Target, a cyanobacterial response regulatory domain-containing protein: MALVLIIDDAAFSRRMIRKFLQVDGYEILEASNGREGLEMVHKHQPNCVLADILMPEMNGFEFLQALQDEQLKIPTIIISADIQDGSRNQSYQLGAVNFINKPPKESELRAAVQQVLNTKE

Starting design, a 69-residue minibinder: MSEEEEEEEKELKEMVKDAELALKRAKNVEEFLERILEILKAAKNEDVAERFLKRVYEIYKEAMKERRQ

Structure prediction before any mutation:
Amino acid sequence: MALVLIIDDAAFSRRMIRKFLQVDGYEILEASNGREGLEMVHKHQPNCVLADILMPEMNGFEFLQALQDEQLKIPTIIISADIQDGSRNQSYQLGAVNFINKPPKESELRAAVQQVLNTKE
Amino acid sequence: MSEEEEEEEKELKEMVKDAELALKRAKNVEEFLERILEILKAAKNEDVAERFLKRVYEIYKEAMKERRQ
């Protein structure tokens, strides 16, 4: 069905997100850094990406920039512990379609993903 | 310390970090506890869950002490 990629270097964070999304029946892919995430975007072409900002190798801003540079139109939701408005604003400037504060609320996360997947026509 | 115990300790630290963020953002105790329950759903096993709850108790106690001062 819909393919969702989770990019986060924290195993617990990825498991929490996966558990919240399980009830909606998505196929879930996981990556532990932005570079691995970009490789999975190229290989699998997910319908939606959930990405952290603070990651080794390639952070979430660099990931968003790479998508723009390659003209890949994959909706990406940023999920971050950073509570400052600067990170939210920069995420949107780089093309993020939503921004969620960690720890994500189950209802907010599910709604954000559903909205992304439904606006695709 | 075994590899499994190291992974559990790392996970516990991540759960505690999430609980501290939840405490900062919660408008009241009910909201905080709801967030703790959501975090707990993702615990790897019962030992990690129990240790997490003990840490949540300490976090809450410290926060209440600070508010009284």
């Amino acid at each position: 069905m819909a393919l969702v990629l989770i990019i986060d270097d924290a195993a617990f964070s990825r498991r929490m997100i996966r558990k919240f999304l399980q009830v909606d029946g998505y196929e879930i892919l996981e990556a532990s850094n932005g570079r691995e995430g970009l490789e999975m975007v190229h290989k699998h072409q997910p319908n939606c990406v959930l990405a952290d900002i603070l990651m080794p190798e390639m952070n979430g801003f660099e990931f968003l920039q790479a998508l723009q540079d390659e003209q890949l139109k994959i909706p990406t939701i940023i999920i971050s512990a950073d509570i400052q408005d600067g990170s939210r604003n920069q995420s949107y400037q780089l093309g993020a379609v939503n921004f969620i504060n960690k720890p994500p609320k189950e209802s907010e996360l599910r709604a954000a993903v559903q909205q992304v997947l439904n606006t695709k026509e | 310390m075994s590899e499994e115990e190291e992974e559990e300790e790392k996970e516990l630290k991540e759960m505690v970090k999430d609980a501290e963020l939840a405490l900062k953002r919660a408008k009241n105790v009910e909201e905080f506890l709801e967030r703790i329950l959501e975090i707990l759903k993702a615990a790897k096993n019962e030992d990690v869950a129990e240790r997490f709850l003990k840490r949540v108790y300490e976090i809450y106690k410290e926060a209440m002490k600070e508010r009284r001062q």

The site combined a nonpolar patch, formed by target Phe12, Met16, Phe20 and Pro103, with a charged border that included Arg15, Lys105 and Glu106. The binder lay against it with its first two helices. All structures and binding effects described here were computed, and none was measured. Each step mutated the best binder so far, called the template.

## Step 1: E11K

E11K was predicted to hurt binding. In the binder's first helix, Glu11 had rested against target Phe12 and formed a salt bridge with Arg15. The variant could not be placed reliably, plausibly because lysine turned that attraction into repulsion. The template stayed.

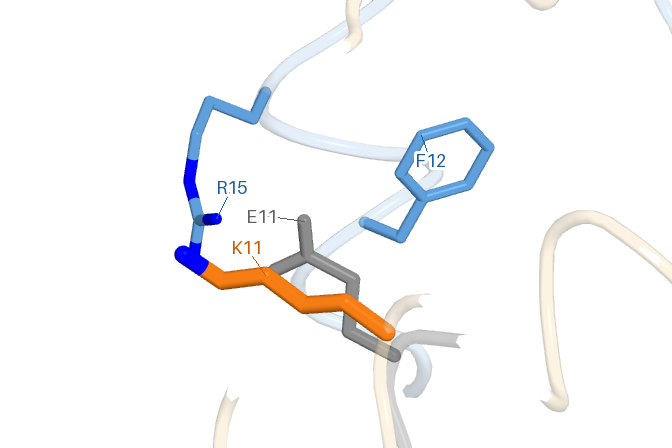
E11K beside target Phe12 and Arg15, with the old side chain gray, the new one orange and target residues blue. Each close-up shows one of several predicted models, with close polar atoms joined by dashes; the description keeps to bonds found in a majority of the models.

## Step 2: E38R and K44D

With E38R and K44D, the complex was expected to form less readily. Glu38, in the binder's second helix, had touched target Phe20 near Glu106, while binder loop residue Lys44 grazed target Arg15. Both charge reversals looked complementary on paper, yet no dependable pose emerged to explain the loss. Neither was kept.

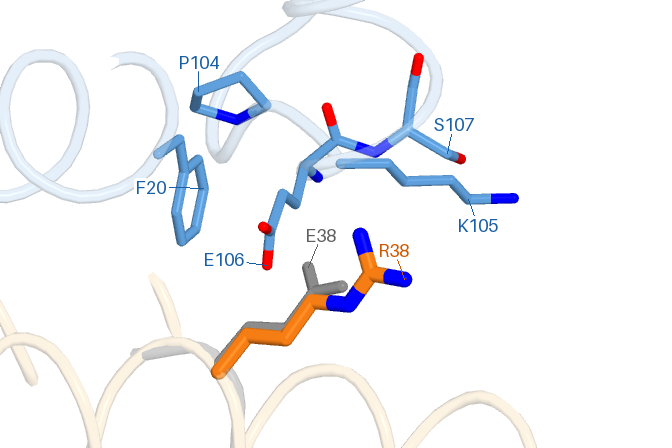
E38R, laid onto the earlier pose, near target Phe20, Lys105 and Glu106.

## Step 3: I39V

The I39V variant's modelled grip was tighter than before. In the second helix, Ile39 had touched target Phe12, whereas valine met Pro103 too, and binder Glu34 gained a salt bridge to target Lys105. The smaller side chain may have let the helix settle differently against the patch. This became the template.

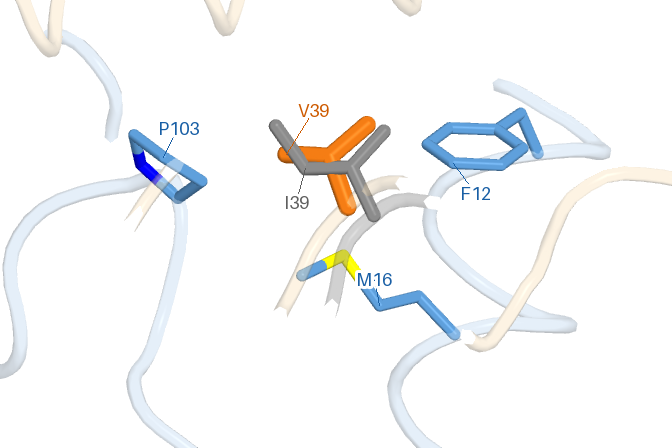
I39V among target Phe12, Met16 and Pro103.

## Step 4: E14D and R25K

The sequence containing E14D and R25K bound more loosely in the prediction and was dropped. In the first helix, Glu14 had hydrogen-bonded to the backbone of target Phe12, and binder Arg25 had lain against target Ile83 and Asn101. Both charges survived but the pose became uncertain, suggesting that reach or shape mattered at one position or both.

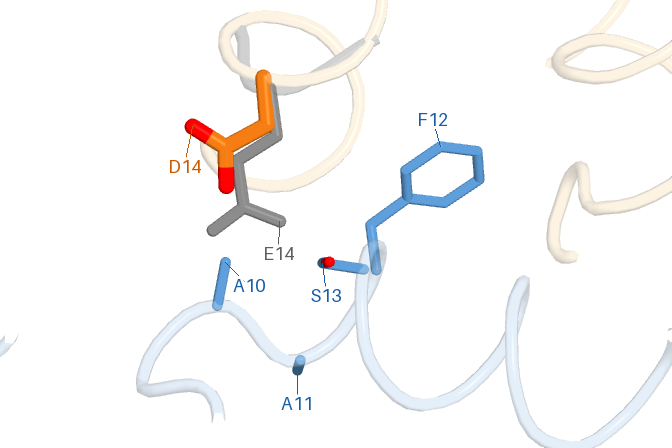
E14D, overlaid on the earlier pose, near target Ala10, Phe12 and Ser13.

## Step 5: K41G

Carrying K41G, the binder was predicted to bind worse than the template, with no trustworthy pose. Lys41 had touched target Phe20 and paired with Glu106. Glycine could supply neither interaction and may also have loosened the second helix, so lysine stayed.

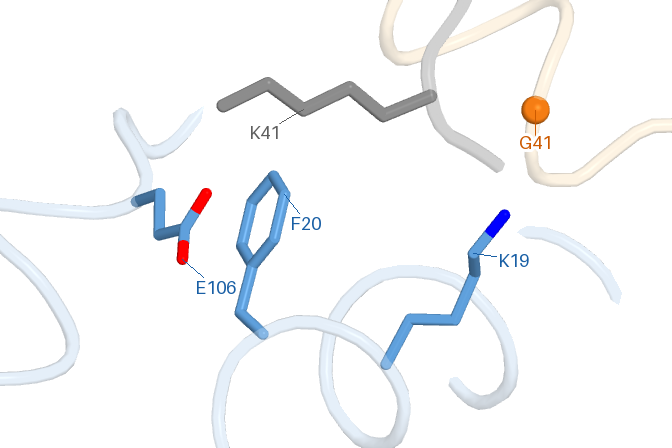
K41G beside target Lys19, Phe20 and Glu106.

## Step 6: A22D

A22D hurt predicted binding badly and was rejected. Ala22, in the first helix, had sat against target Pro103. The variant had no convincing placement, probably because a larger, charged group was costly to bury against the proline ring.

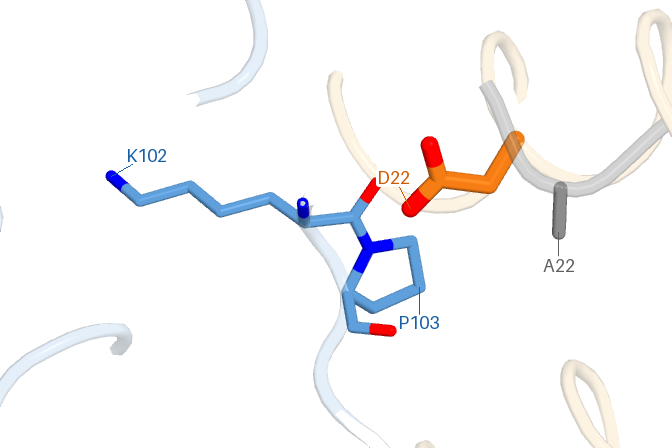
A22D, laid onto the earlier pose, beside target Lys102 and Pro103.

## Step 7: A42V

Once the binder underwent A42V, its complex was expected to form more readily. At the end of the second helix, valine kept alanine's contacts with target Phe12 and Met16 and its backbone hydrogen bond to Arg15, while also reaching Lys19. The added packing apparently outweighed the loss of binder Glu14's hydrogen bond. Val42 joined the template.

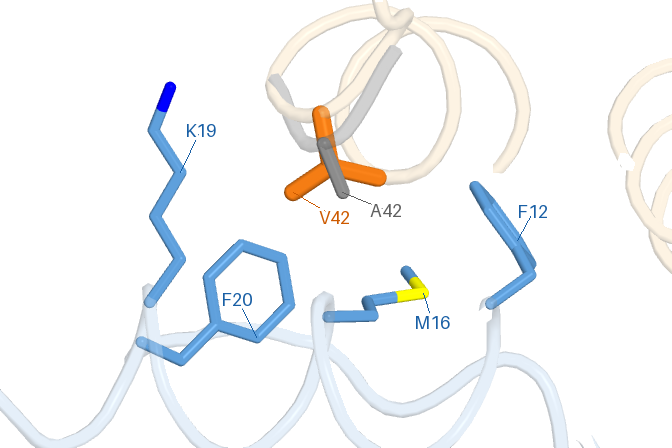
A42V among target Phe12, Met16, Lys19 and Phe20.

## Step 8: K24M and K44P

With K24M and K44P, the computed grip was looser. Lys24, in the first helix, had grazed target Ile83, but methionine found no lasting partner, while proline brushed target Arg15 as lysine had. Binder Asp18 and Ala22 lost contact with target Pro103, which may have cost more than binder Arg25 gained in hydrogen bonds. The pair was dropped.

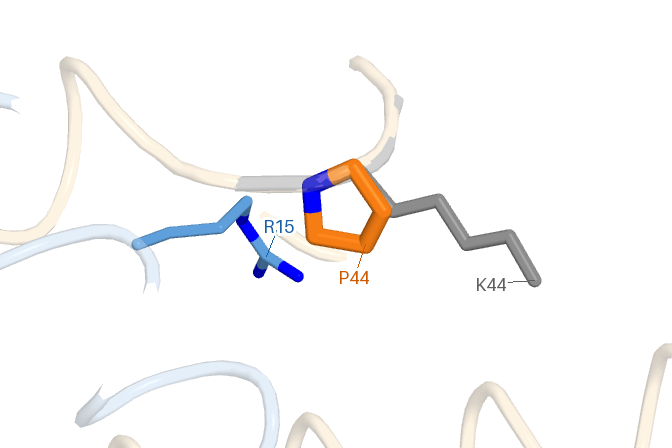
K44P near target Arg15, with the old binder laid onto the new pose.

## Step 9: A43D

The sequence containing A43D was modelled to bind far more loosely and was discarded. Binder loop residue Ala43 had only skimmed target Arg15, which an acid might have suited. No reliable pose resulted, and the contacts did not explain so large a loss.

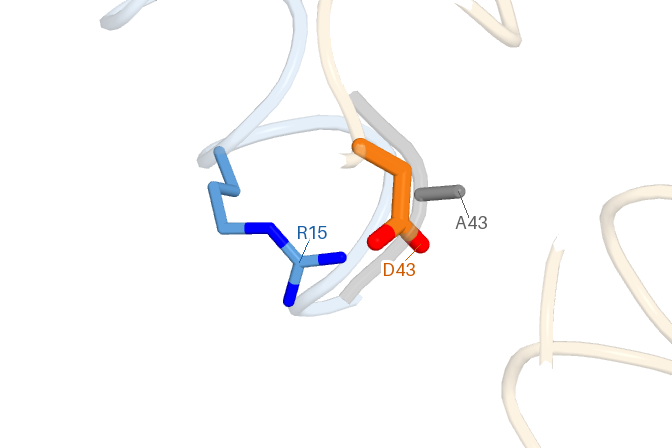
A43D, overlaid on the earlier pose, near target Arg15.

## Step 10: M15L, L21E, E34V and E38D

Carrying M15L, L21E, E34V and E38D, the binder had far worse predicted binding, and the template stayed. Binder Met15 had touched target Phe12, binder Leu21 had met target Ala81 and Lys102, and both glutamates had engaged target Lys105. Charging a packing residue or removing a salt bridge could have hurt, but the pose was uncertain and no mutation was isolated.

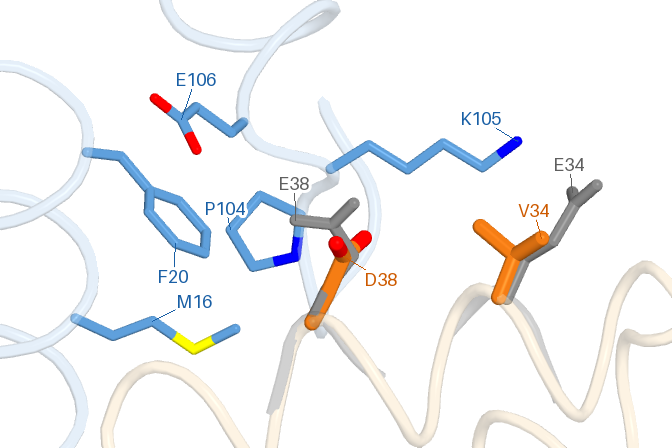
E38D and E34V, laid onto the earlier pose, near target Phe20, Lys105 and Glu106.

## Step 11: E11D, R25E, R35S and V39I

Together, E11D, R25E, R35S and V39I hurt computed binding and were set aside. Asp11 preserved the bridge to target Arg15, but binder Glu25 lost target Asn101 and binder Ile39 lost target Phe12. In the second helix, Arg35 had hydrogen-bonded to the backbone of target Pro103 and paired with Glu108. The much shorter serine did neither, a likely part of the loss.

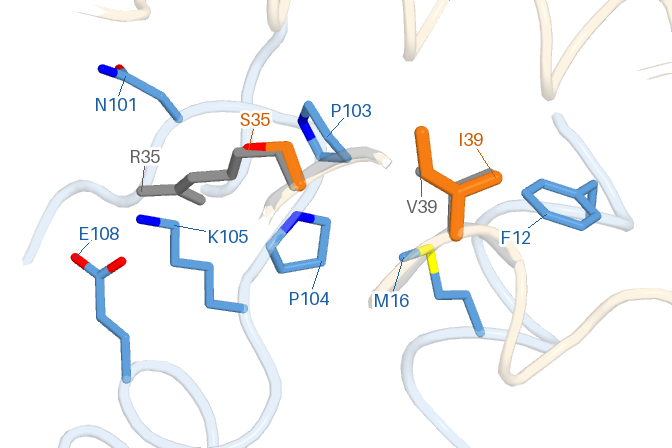
R35S and V39I near target Phe12, Pro103, Lys105 and Glu108.

## Step 12: D18L and L40V

With D18L and L40V, the complex was predicted to form far more readily. In the first helix, Asp18 had touched only target Pro103, whereas leucine spanned Phe12, Lys102 and Pro103. Binder position 40 had no persistent target contact before or after. Replacing a charge with a nonpolar group over the patch was the likelier cause, though it was not tested alone. Both mutations entered the template.

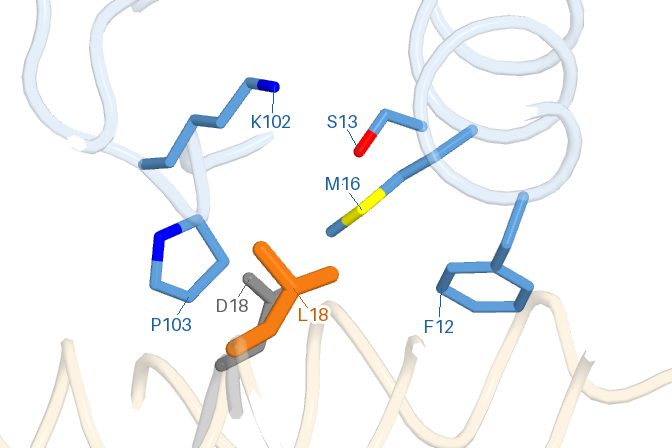
D18L among target Phe12, Lys102 and Pro103.

## Step 13: L18I

The L18I variant's predicted grip was far looser. Isoleucine still touched target Phe12 and Pro103 but lost Lys102. Because the two side chains are isomers, the result pointed to shape: branching next to the backbone probably fitted this space poorly. Leucine stayed.

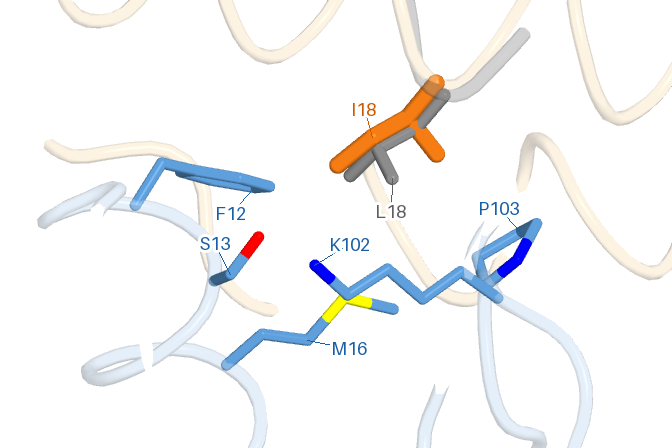
L18I among target Phe12, Lys102 and Pro103.

## Step 14: E14W and A43S

The sequence containing E14W and A43S bound far more loosely in the model and was rejected. Tryptophan still lay against target Ala10 and Phe12 but lacked the hydrogen bond to the target backbone that binder Glu14 had regained in step 12. Serine merely brushed target Arg15. The missing bond may have mattered, although step 9 suggested that binder Ala43 was sensitive too.

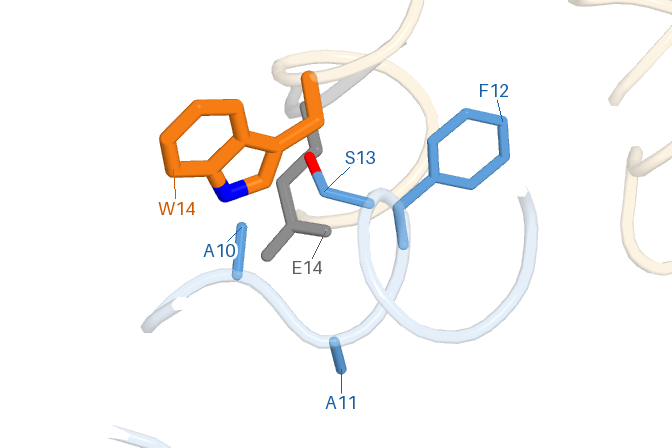
E14W beside target Ala10, Phe12 and Ser13.

## Step 15: L21K, A22V, E34Q and E38D

Carrying L21K, A22V, E34Q and E38D, the binder was expected to bind far worse than the template, which stayed. Valine still met target Pro103, but lysine only grazed target Ala81. Binder Gln34 and Asp38 both lost target Lys105, and the aspartate also missed the hydrogen bond to the backbone of target Glu106. As in step 10, weakening this acidic pair was a plausible but unisolated cause.

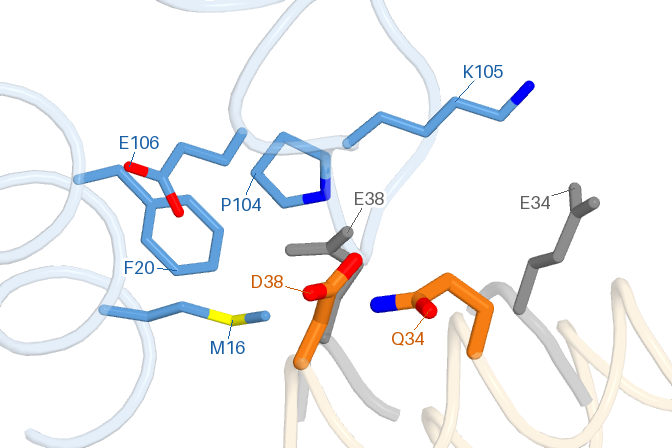
E38D and E34Q near target Phe20, Lys105 and Glu106.

## Step 16: E6R, E11D, K24M and L33I

E6R, E11D, K24M and L33I together helped predicted binding, and all entered the template. Binder positions 6 and 33 had no lasting target partners, and Asp11 retained its contacts with target Phe12 and Arg15. Unlike in step 8, binder Met24 settled against target Ile83, while binder Glu14 moved its hydrogen bond to target Ser13. The new nonpolar contact may have contributed, but the gain belonged to the set.

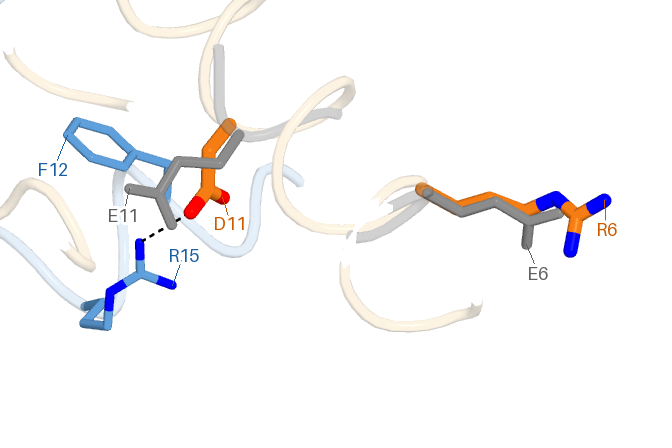
E11D and E6R, shown with target Phe12 and Arg15.

## Step 17: K44P and E50L

After K44P and E50L, the complex was expected to form about as readily, so the template stayed. Proline gave up lysine's packing against target Arg15 but also removed a like-charge pairing, and these effects may have cancelled. Position 50, in the binder's third helix, had no regular target contact in either form.

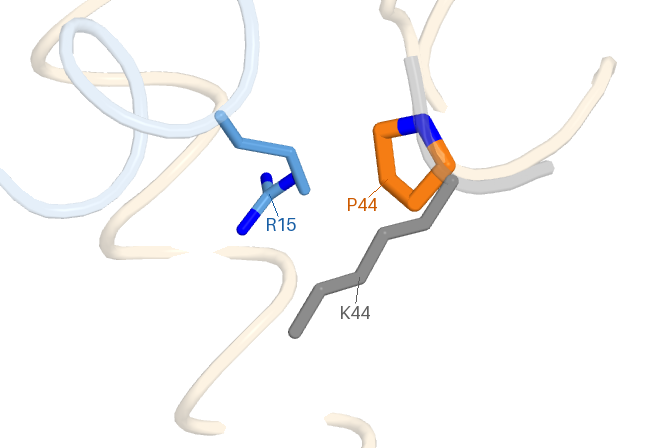
K44P beside target Arg15.

## Step 18: N28S

The N28S variant's computed grip was about the same as before. Neither side chain engaged the target consistently from this binder loop, which probably explained the indifference. Asparagine was retained.

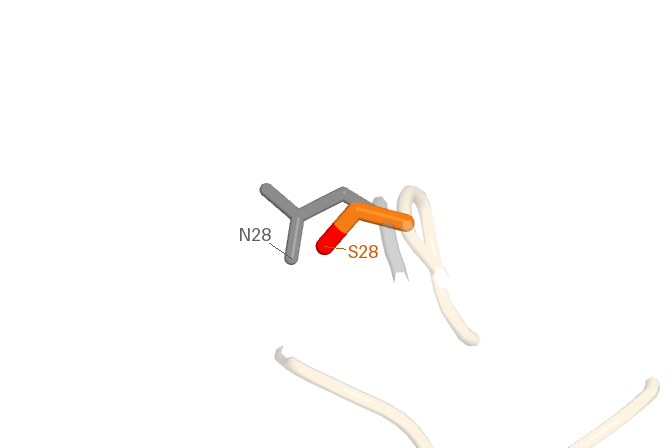
N28S, with no target residue close enough to be drawn.

## Step 19: E20K

The sequence containing E20K bound with essentially unchanged predicted tightness and was not adopted. Although in the binder's first helix, position 20 held no stable target contact with either charge, so the reversal presumably had little to disturb.

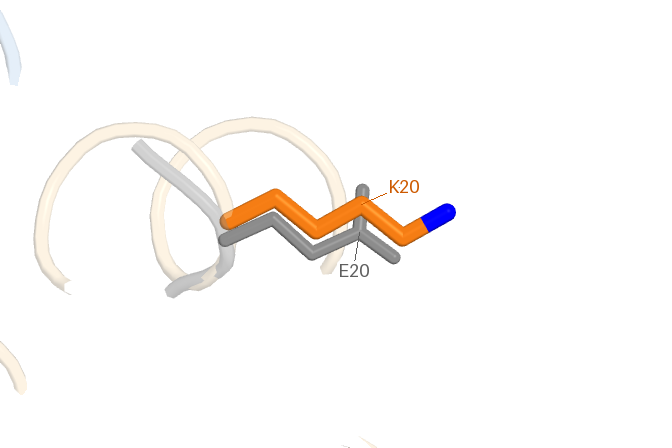
E20K, with no target residue near enough to show.

## The final design

The best design was the template from step 16, which carried E6R, E11D, D18L, K24M, L33I, I39V, L40V and A42V. It was predicted to bind far better than the start, with a confidently modelled interface.

Final sequence: MSEEEREEEKDLKEMVKLAELALMRAKNVEEFIERILEVVKVAKNEDVAERFLKRVYEIYKEAMKERRQ

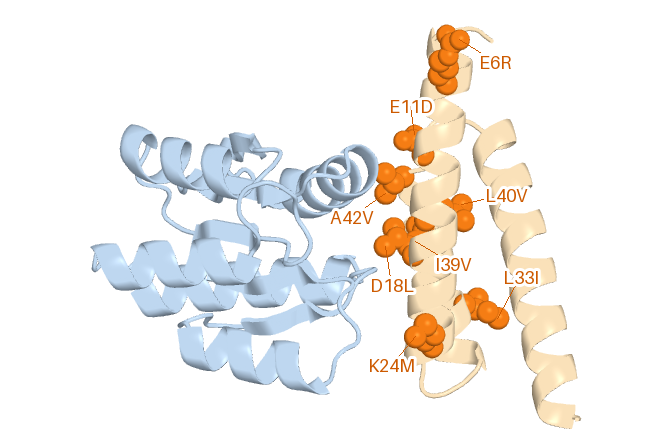
The final complex, with the target pale blue, the binder pale orange and side chains that differ from the start as orange spheres.

## What the target wanted

The predictions favored closely fitted nonpolar side chains over target Phe12, Met16 and Pro103. On the binder, that meant leucine at 18 and valine at 39 and 42, alongside Met15 and a small Ala22. Fit appeared to count for more than bulk, since position 39 improved by shrinking and 42 by growing. Binder Leu21 and Met24 extended the packing to target Ala81 and Ile83.

Around this core, the favored designs had an acid at 11 for target Arg15, a hydrogen-bonding glutamate at 14, and lysine at 41 for target Phe20 and Glu106. They also kept glutamates at 34 and 38 for target Lys105, and arginines at 25 and 35 for target Asn101 and Glu108, respectively. Of these polar positions, only 11 and 41 were mutated alone.

The predictions argued against aspartate at binder positions 22 and 43, lysine at 11, isoleucine at 18 and glycine at 41. Less directly, they discouraged shortening the long polar side chains at 14, 25, 35 and 38. Positions 20, 28, 44 and 50 tolerated the mutations tried on the final template, without predicted gain.